Recognition of a Cadherin-23 domain by a nanobody

A protein surface made of β-strands and loops poses a mixed chemical problem. Its exposed backbone groups and polar side chains are already well served by water, so a binder that covers them must offer hydrogen bonds in exchange, while also fitting the nonpolar side chains that lie among them. The site studied here, on a cadherin domain of human Cadherin-23, was of this kind.

The target sequence was: LNPIQTVSVLESAEPGTVIANITAIDHDLNPKLEYHIVGIVAKDDTDRLVPNQEDAFAVNINTGSVMVKSPMNRELVATYEVTLSVIDNASDLPERSVSVPNAKLTVNVLDVNDNTPQF

The starting nanobody was: DVQLVESGGGLVQPGGSLRLSCAASGFTFSFYAVGWFRQAPGKEREFIGAILRDGGHTYYEVSEKGRFTISRDNSKNTLYLQMNSLRPEDTAVYYCAAGEFSGYALEYVYWGQGTLVTVSS

The two are predicted to dock like this:
């Protein structure tokens, strides 16, 4: 089982800002993990789905660093659920690759207009 | 041994008030921002709000603004959630969490076990 990670992110975070590093259960024993985003579910502050958010985040395939890809707007999206696959490529032979259970990252977007100077 | 322990949950009538506490131990509480979350039966866990380590800056989910107040007492290693004007839809298990800072992001790394709040006649 991969852990569920939860972050709160200021809406002022610019594209390229790293917001999380995905922790795979087996990473200490595996030198060749690969990370892929396989789904993003976005909701506004009334819990309604917000479509077309596939480009909200990116992940570094080798390090698991998740970053902002599109500018965030708390008035549009309050919460993201990012599903990632983690692939164990312990061998150079493709038939020996092992997919581990998906990881999840919950992102709560914070409104900078609440008089917040910084974290 | 890092621990966050929520208390103060219970049964309350609609329109009532309840104050939750979260006692922290095993880490330097004043170095962490902390937040409250809740999970209603059959639903995903949702964010309520967070308070920065200095105690002067708070963030709230918009729908909860004005009814809920987050505060902290760093001398007692305790986080509080004051809930007023409670409604049946506030029924949930309430969790506190402490977060590590990474620039623009607060990652919640320590979690409590939760305290149940039931709002019912």
């Amino acid at each position: 089982l991969n852990p569920i990670q939860t972050v709160s992110v200021l809406e002022s975070a610019e594209p390229g800002t790293v917001i999380a590093n995905i922790t795979a259960i087996d990473h200490d024993l595996n030198p060749k993990l690969e990370y892929h985003i396989v789904g993003i579910v976005a909701k506004d502050d009334t819990d309604r789905l917000v479509p077309n958010q596939e480009d909200a985040f990116a992940v570094n395939i080798n390090t698991g660093s998740v970053m902002v890809k599109s500018p965030m707007n708390r008035e549009l999206v309050a919460t993201y659920e990012v599903t990632l696959s983690v692939i164990d490529n312990a061998s150079d032979l493709p038939e020996r690759s092992v997919s581990v259970p998906n990881a999840k990252l919950t992102v709560n977007v914070l409104d900078v207009n609440d008089n917040t100077p910084q974290f | 041994d890092v621990q966050l322990v929520e208390s103060g949950g219970g049964l309350v009538q609609p329109g009532g008030s309840l104050r939750l506490s979260c006692a922290a131990s095993g880490f330097t509480f004043s170095f962490y921002a902390v937040g409250w979350f809740r999970q209603a039966p059959g639903k995903e866990r949702e964010f309520i709000g967070a308070i920065l380590r200095d105690g002067g800056h708070t963030y709230y989910e918009v729908s909860e603004k004005g009814r809920f107040t987050i505060s902290r007492d760093n001398s007692k290693n305790t986080l509080y959630l004051q809930m007023n004007s409670l409604r049946p839809e506030d029924t949930a298990v309430y969790y506190c969490a402490a977060g590590e800072f990474s620039g623009y992001a607060l990652e919640y790394v320590y979690w409590g076990q939760g305290t149940l709040v039931t709002v019912s006649s």

Every structure, contact and outcome described here came from computational prediction, and none was measured. Residues are numbered sequentially along each chain, without an antibody numbering scheme.

In the starting model, the binder's CDR3 loop ran alongside a target strand, with its Tyr104, Leu106 and Tyr108 forming backbone hydrogen bonds to target Leu10, Ser8 and Thr6, respectively. From the binder's framework, Phe37 and Trp111 rested on target Thr6, Phe47 met target Asn108 and Leu110, and Lys65 formed a salt bridge with target Asp114. Tyr59, in CDR2, lay against target Leu10 and Leu110. In each round, a script applied one or more swaps to the baseline, meaning the best design up to that point.

Round 1. The swaps H57F in CDR2 and L106Y and Y108I in CDR3 were together expected to reduce affinity greatly, and the starting design remained the baseline. Binder His57 had touched target Pro117, while binder Leu106 and Tyr108 had paired with the strand, the tyrosine also covering target Thr6, Val7 and Ser8 and hydrogen bonding to Ser8. The variant could not be placed reliably on the target, so its contacts were unknown, and this round alone could not single out a cause.

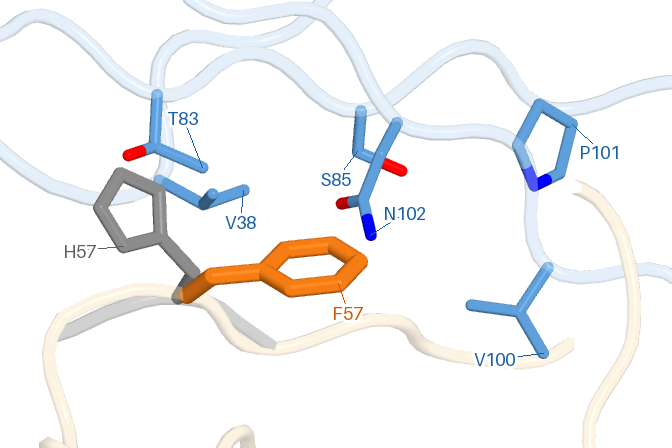
H57F with the old binder laid onto the new pose, showing the old side chain in gray, the new one in orange and target residues, including Val38, Thr83 and Val100, in blue. These views use one predicted model apiece and draw its polar contacts as dashes; a bond that most other predictions lack is treated as absent in the text.

Round 2. H57K alone was expected to leave affinity about the same and was not kept. The lysine lay against target Asp114, whereas the histidine had met Pro117, and binder Gly55 and Thr58 gained hydrogen bonds to target Thr116 and Asn113, respectively. These additions brought no clear benefit, perhaps because hydrogen bonds on an exposed loop largely replace ones already made with water.

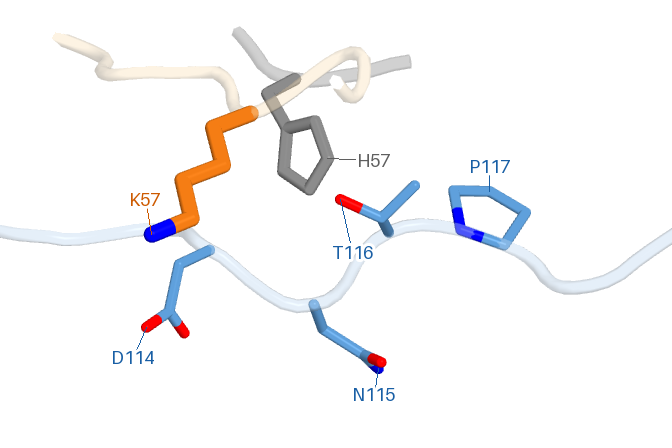
H57K beside target Asp114, Asn115, Thr116 and Pro117.

Round 3. The CDR3 swap E107N was expected to enhance affinity, and it entered the baseline. The glutamate had touched target Val7 and hydrogen bonded to target Gln5, while the asparagine kept only the Val7 contact. The design thus improved despite losing a hydrogen bond. A plausible reason was that a small neutral amide costs less to withdraw from water beside a valine than a charged carboxylate does.

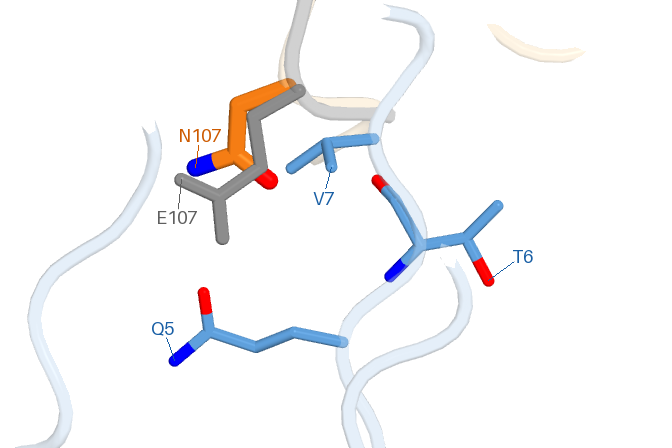
E107N with target Gln5, Thr6 and Val7.

Round 4. With A105V, also in CDR3, a slight enhancement of affinity was expected, and the swap was carried forward. Alanine had reached only target Ile19, but valine reached Val7 and Val9 as well. Its two extra methyl groups probably made a fuller fit to this aliphatic patch. Nearby, binder Tyr104 lost its contact with target Thr17.

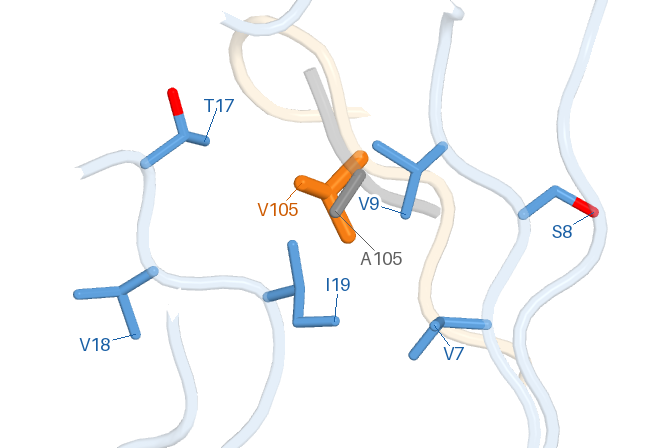
A105V among target residues including Val7, Val9 and Ile19.

Round 5. Y104Q was expected to make little difference to affinity, so the baseline kept its tyrosine. Both residues formed the backbone hydrogen bond to target Leu10 and touched Leu10 and Ala13. Where the ring had rested against target Ser12, the glutamine hydrogen bonded to that residue, which suggested that a polar link could stand in for ring packing. Elsewhere, binder His57 gained a hydrogen bond to the backbone of target Asn115, while binder Glu44 lost a salt bridge to target Lys104.

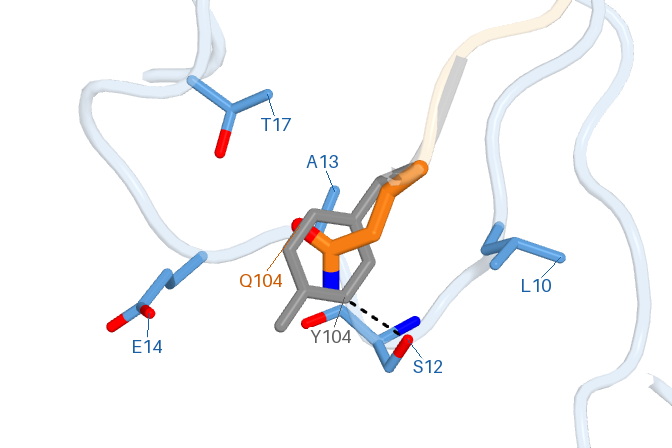
Y104Q near target Leu10, Ser12, Ala13, Glu14 and Thr17.

Round 6. For Y104H, the expected affinity was again about level with the baseline, which stood. Histidine reproduced the tyrosine's backbone bond and its contacts with target Leu10, Ser12 and Ala13. Binder Tyr59 exchanged its contact with target Leu10 for one with Phe119. A smaller polar ring appeared adequate at position 104, though it offered no advantage.

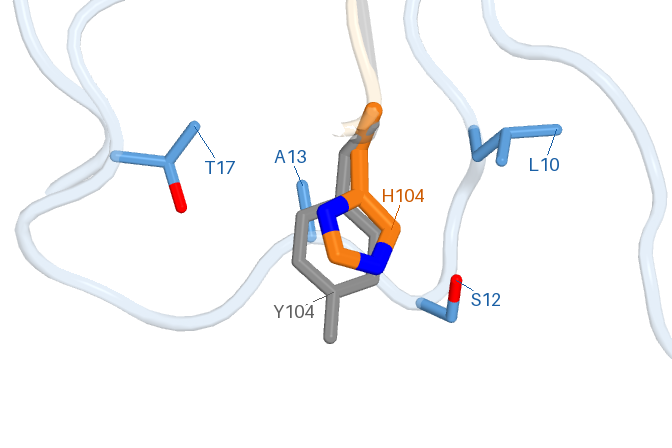
Y104H with target Leu10, Ser12, Ala13 and Thr17.

Round 7. Combining Y59H, V105T and Y108H was expected to reduce affinity sharply, and all three were discarded. No dependable binding arrangement emerged. In the baseline, binder Tyr59 had covered target Leu10 and Leu110, binder Val105 had filled the aliphatic patch, and binder Tyr108 had lain along the strand. Each swap removed nonpolar surface from one of these contacts, so any or all of them could have contributed.

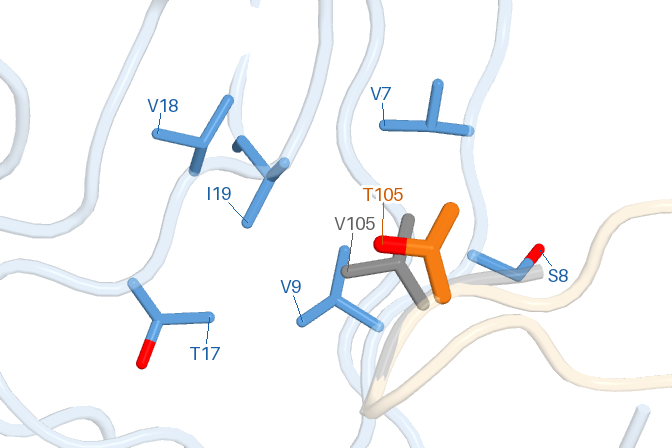
V105T with target residues including Val7, Val9 and Ile19.

Round 8. Y104L was expected to reduce affinity and was set aside. Leucine preserved the backbone bond to target Leu10 and the packing against Leu10 and Ala13, but it no longer reached Ser12. Tyrosine, glutamine and histidine had all engaged that serine, so the position seemed to prefer a side chain with a polar group that could meet the target's loop. New contacts from binder Leu52 and Tyr59 to target Phe119 did not make up the difference.

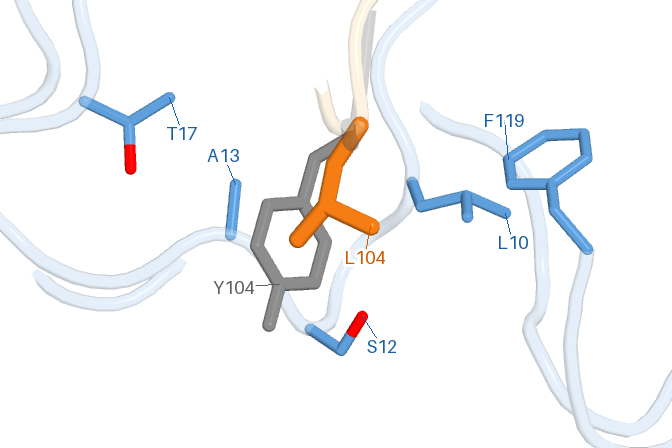
Y104L near target Leu10, Ser12, Ala13, Thr17 and Phe119.

Round 9. Tried by itself, L106Y left the expected affinity essentially unchanged and was not adopted. The backbone hydrogen bond to target Ser8 survived, although the packing that leucine made against Ser8 in this baseline did not. Binder Tyr59 and Lys65 gained hydrogen bonds to the backbones of target Asp111 and Asn115, respectively, while Tyr59 lost target Leu10. This tolerance suggested that L106Y had not been the main liability in round 1, though the baseline had since changed.

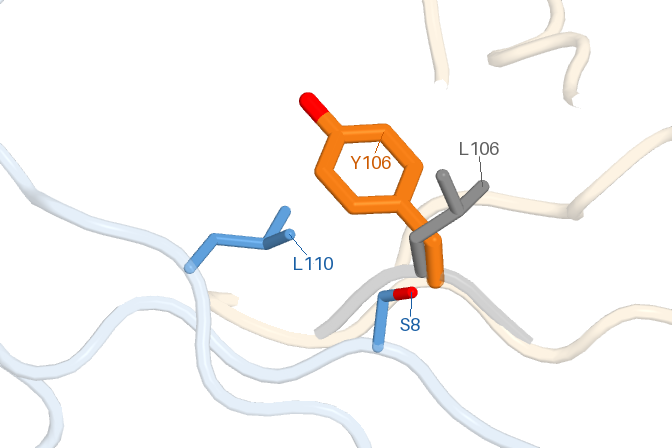
L106Y beside target Ser8 and Leu110.

Round 10. From the single swap Y108Q, a large reduction in affinity was expected, and the tyrosine was retained. The variant had no credible bound pose. Glutamine could in principle form the same backbone bond to target Thr6, so the loss pointed to the tyrosine side chain, which offered a broad surface to target Thr6, Val7 and Ser8 and a hydrogen bond to Ser8. Its removal could also account for rounds 1 and 7, although that did not clear the other swaps made there.

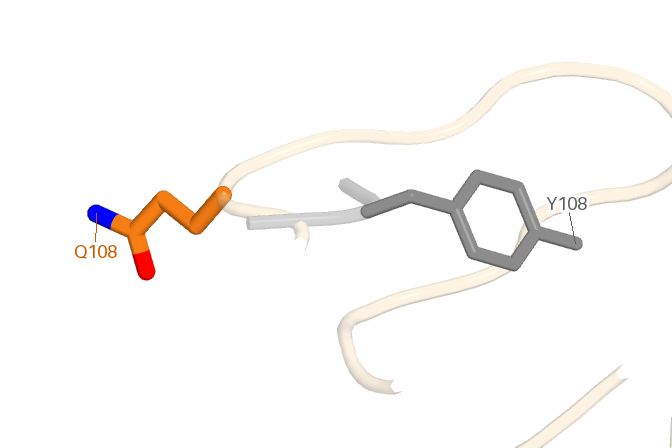
Y108Q with the old binder laid onto the new pose and no target residue near enough to be drawn.

Round 11. R53W, F101Y and N107R together were expected to reduce affinity, though with some doubt, and the baseline stood. Binder position 53 had no lasting contact as either arginine or tryptophan. Binder Phe101 had touched target Leu10, whereas the tyrosine met target Phe119 and hydrogen bonded to its backbone. Binder Arg107 kept the contact with target Val7 and added a hydrogen bond to the backbone of target Ile19. The contacts did not readily explain the result, although returning a charge to position 107 may have carried a cost.

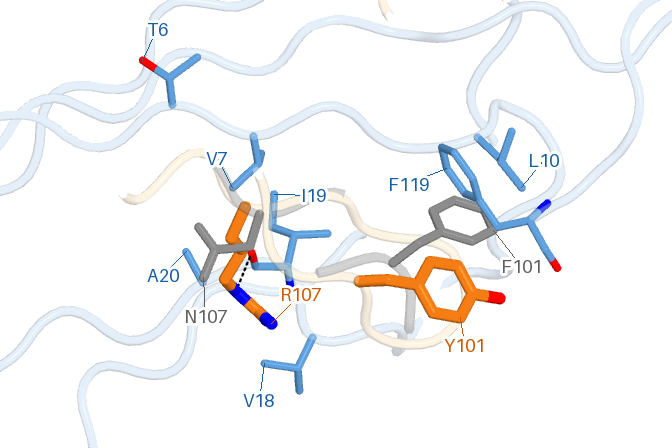
N107R and F101Y with target residues including Val7, Leu10, Ile19 and Phe119.

Round 12. The set Y59M, G103M and L106Y was expected to reduce affinity and was dropped. Binder Met59 kept the contact with target Leu110 but exchanged Leu10 for Asp111 and Asp114, less natural partners for a nonpolar side chain. Binder Gly103 had only grazed target Leu10, and methionine there found no regular partner. Binder Tyr106 kept its backbone bond and touched target Leu110. Since L106Y alone had been neutral, suspicion fell on the methionines, through loss of either the ring at 59 or glycine's flexibility at 103.

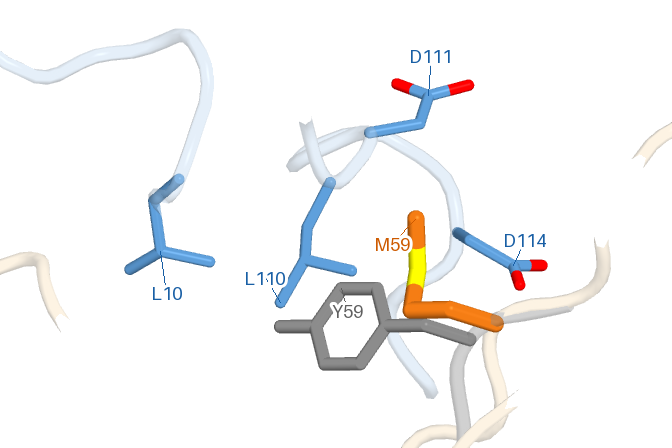
Y59M with target Leu10, Leu110, Asp111 and Asp114.

Round 13. Three CDR3 swaps, F101E, S102R and L106I, were expected to enhance affinity, and all passed into the baseline. Isoleucine kept the leucine's backbone bond and packing with target Ser8. Binder Glu101 gave up the phenylalanine's contact with target Leu10, and position 102 had no persistent contact before or after. The contacts therefore did not explain the gain. A β-branched isoleucine may have favored the extended backbone, or charged residues may have suited an exposed part of the loop, but no swap could be credited individually.

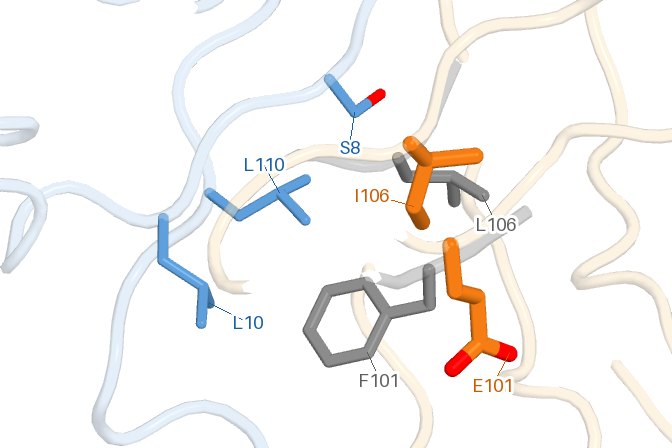
L106I and F101E with target Ser8, Leu10 and Leu110.

Round 14. When R53W, H57S and N107R were applied together, affinity was expected to fall, and none was kept. Binder position 53 again made no stable contact. Serine at 57 lost the contact that histidine now made with target Asn115, and the backbones of binder Thr58 and Tyr60 lost their hydrogen bonds to target Asn115 and Asp114. Binder Arg107 still touched target Val7, but binder Val105 no longer did. Loosening at either the loop or the aliphatic patch could have outweighed the contacts gained elsewhere.

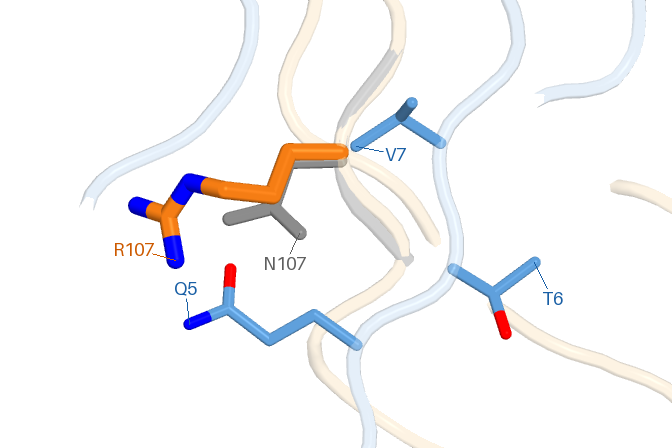
N107R beside target Gln5, Thr6 and Val7.

Round 15. H57Y, N107R and V109D were jointly expected to reduce affinity by a wide margin, leaving the baseline in place. Binder Tyr57 only brushed target Asn115, and binder Thr58 traded its bond to that residue for one to target Thr116. Binder Arg107 touched target Val7 and hydrogen bonded to Gln5, while binder Tyr104 lost target Ser12. Binder position 109 had no consistent contact in either form, so any effect of the aspartate was presumably indirect. N107R had now appeared in three unfavorable or probably unfavorable sets, but never alone.

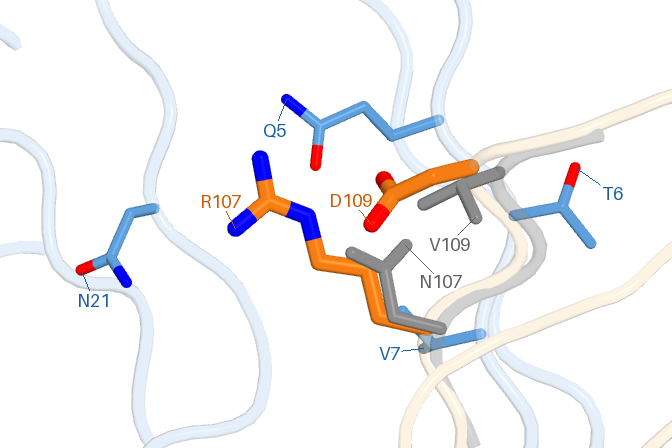
N107R and V109D with target Gln5, Thr6, Val7 and Asn21.

Round 16. The CDR1 swap F31N was expected to have no appreciable effect on affinity and was not retained. Neither residue made sustained contact with the target, which probably explained why so large a change in size and polarity mattered so little.

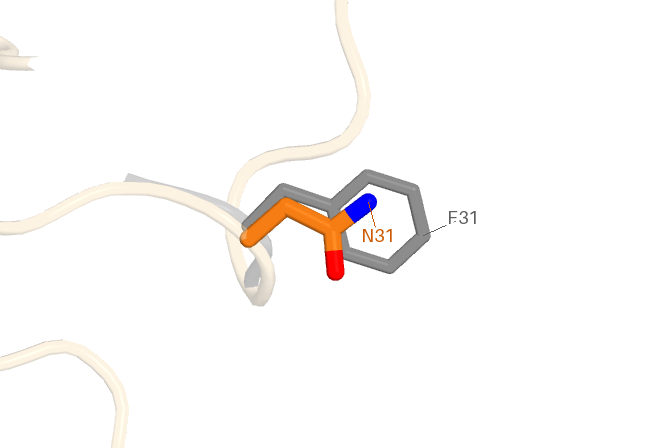
F31N, with no target residue close enough to be shown.

Round 17. T58Y, in CDR2, held the expected affinity roughly where it was, and the baseline kept threonine. Both residues hydrogen bonded to target Asn115 through their backbone, an interaction that apparently depended little on the side chain. Binder Val62 gained a contact with target Asp45, to no evident benefit.

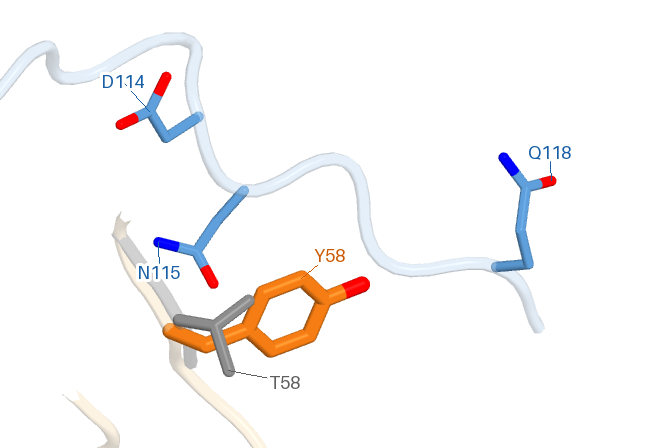
T58Y near target Asp114, Asn115 and Gln118.

The best design overall was that of round 13, which carried F101E, S102R, A105V, L106I and E107N. Together these swaps were expected to enhance affinity greatly over the start, and the interface was predicted with moderate confidence.

Its sequence was: DVQLVESGGGLVQPGGSLRLSCAASGFTFSFYAVGWFRQAPGKEREFIGAILRDGGHTYYEVSEKGRFTISRDNSKNTLYLQMNSLRPEDTAVYYCAAGEERGYVINYVYWGQGTLVTVSS

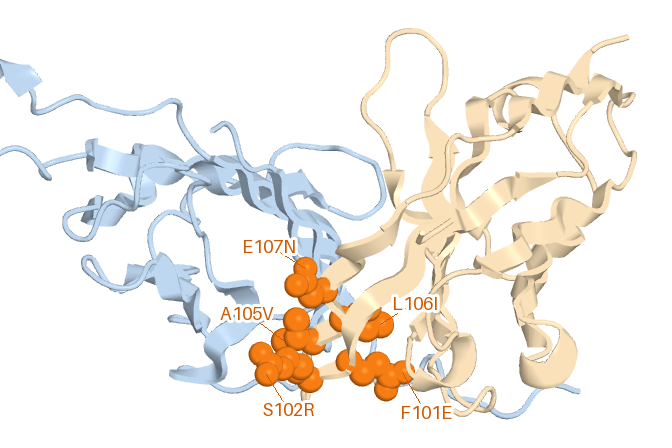
The whole final complex, with the target in pale blue, the binder in pale orange and the side chains that differ from the start as orange spheres.

The predictions favored a binder whose CDR3 paired its backbone at positions 104, 106 and 108 with target Leu10, Ser8 and Thr6. Tyrosine at 108 was the clearest side-chain requirement. Position 104 accepted tyrosine, histidine or glutamine, each of which reached target Ser12. Position 106 tolerated leucine or tyrosine and held isoleucine in the best design. Between these, valine was slightly preferred to alanine at 105, against target Val7, Val9 and Ile19, and neutral asparagine was preferred to glutamate at 107.

Around this core, the favored design kept its aromatic Phe37, Phe47 and Trp111 against the target strands, although these were never varied. Its Tyr59 spanned target Leu10, Leu110, Asp114 and Asn115, while its His57 and the backbone at 58 and 60 met the same target loop. Its Glu61 and Lys65 formed salt bridges with target Arg74 and Asp114. The predictions argued against replacing binder Tyr108 or placing leucine at 104 and, less firmly because the swaps came in groups, against arginine at 107 or the loss of Tyr59. Extra hydrogen bonds at the rim of the site were no dependable guide to higher predicted affinity.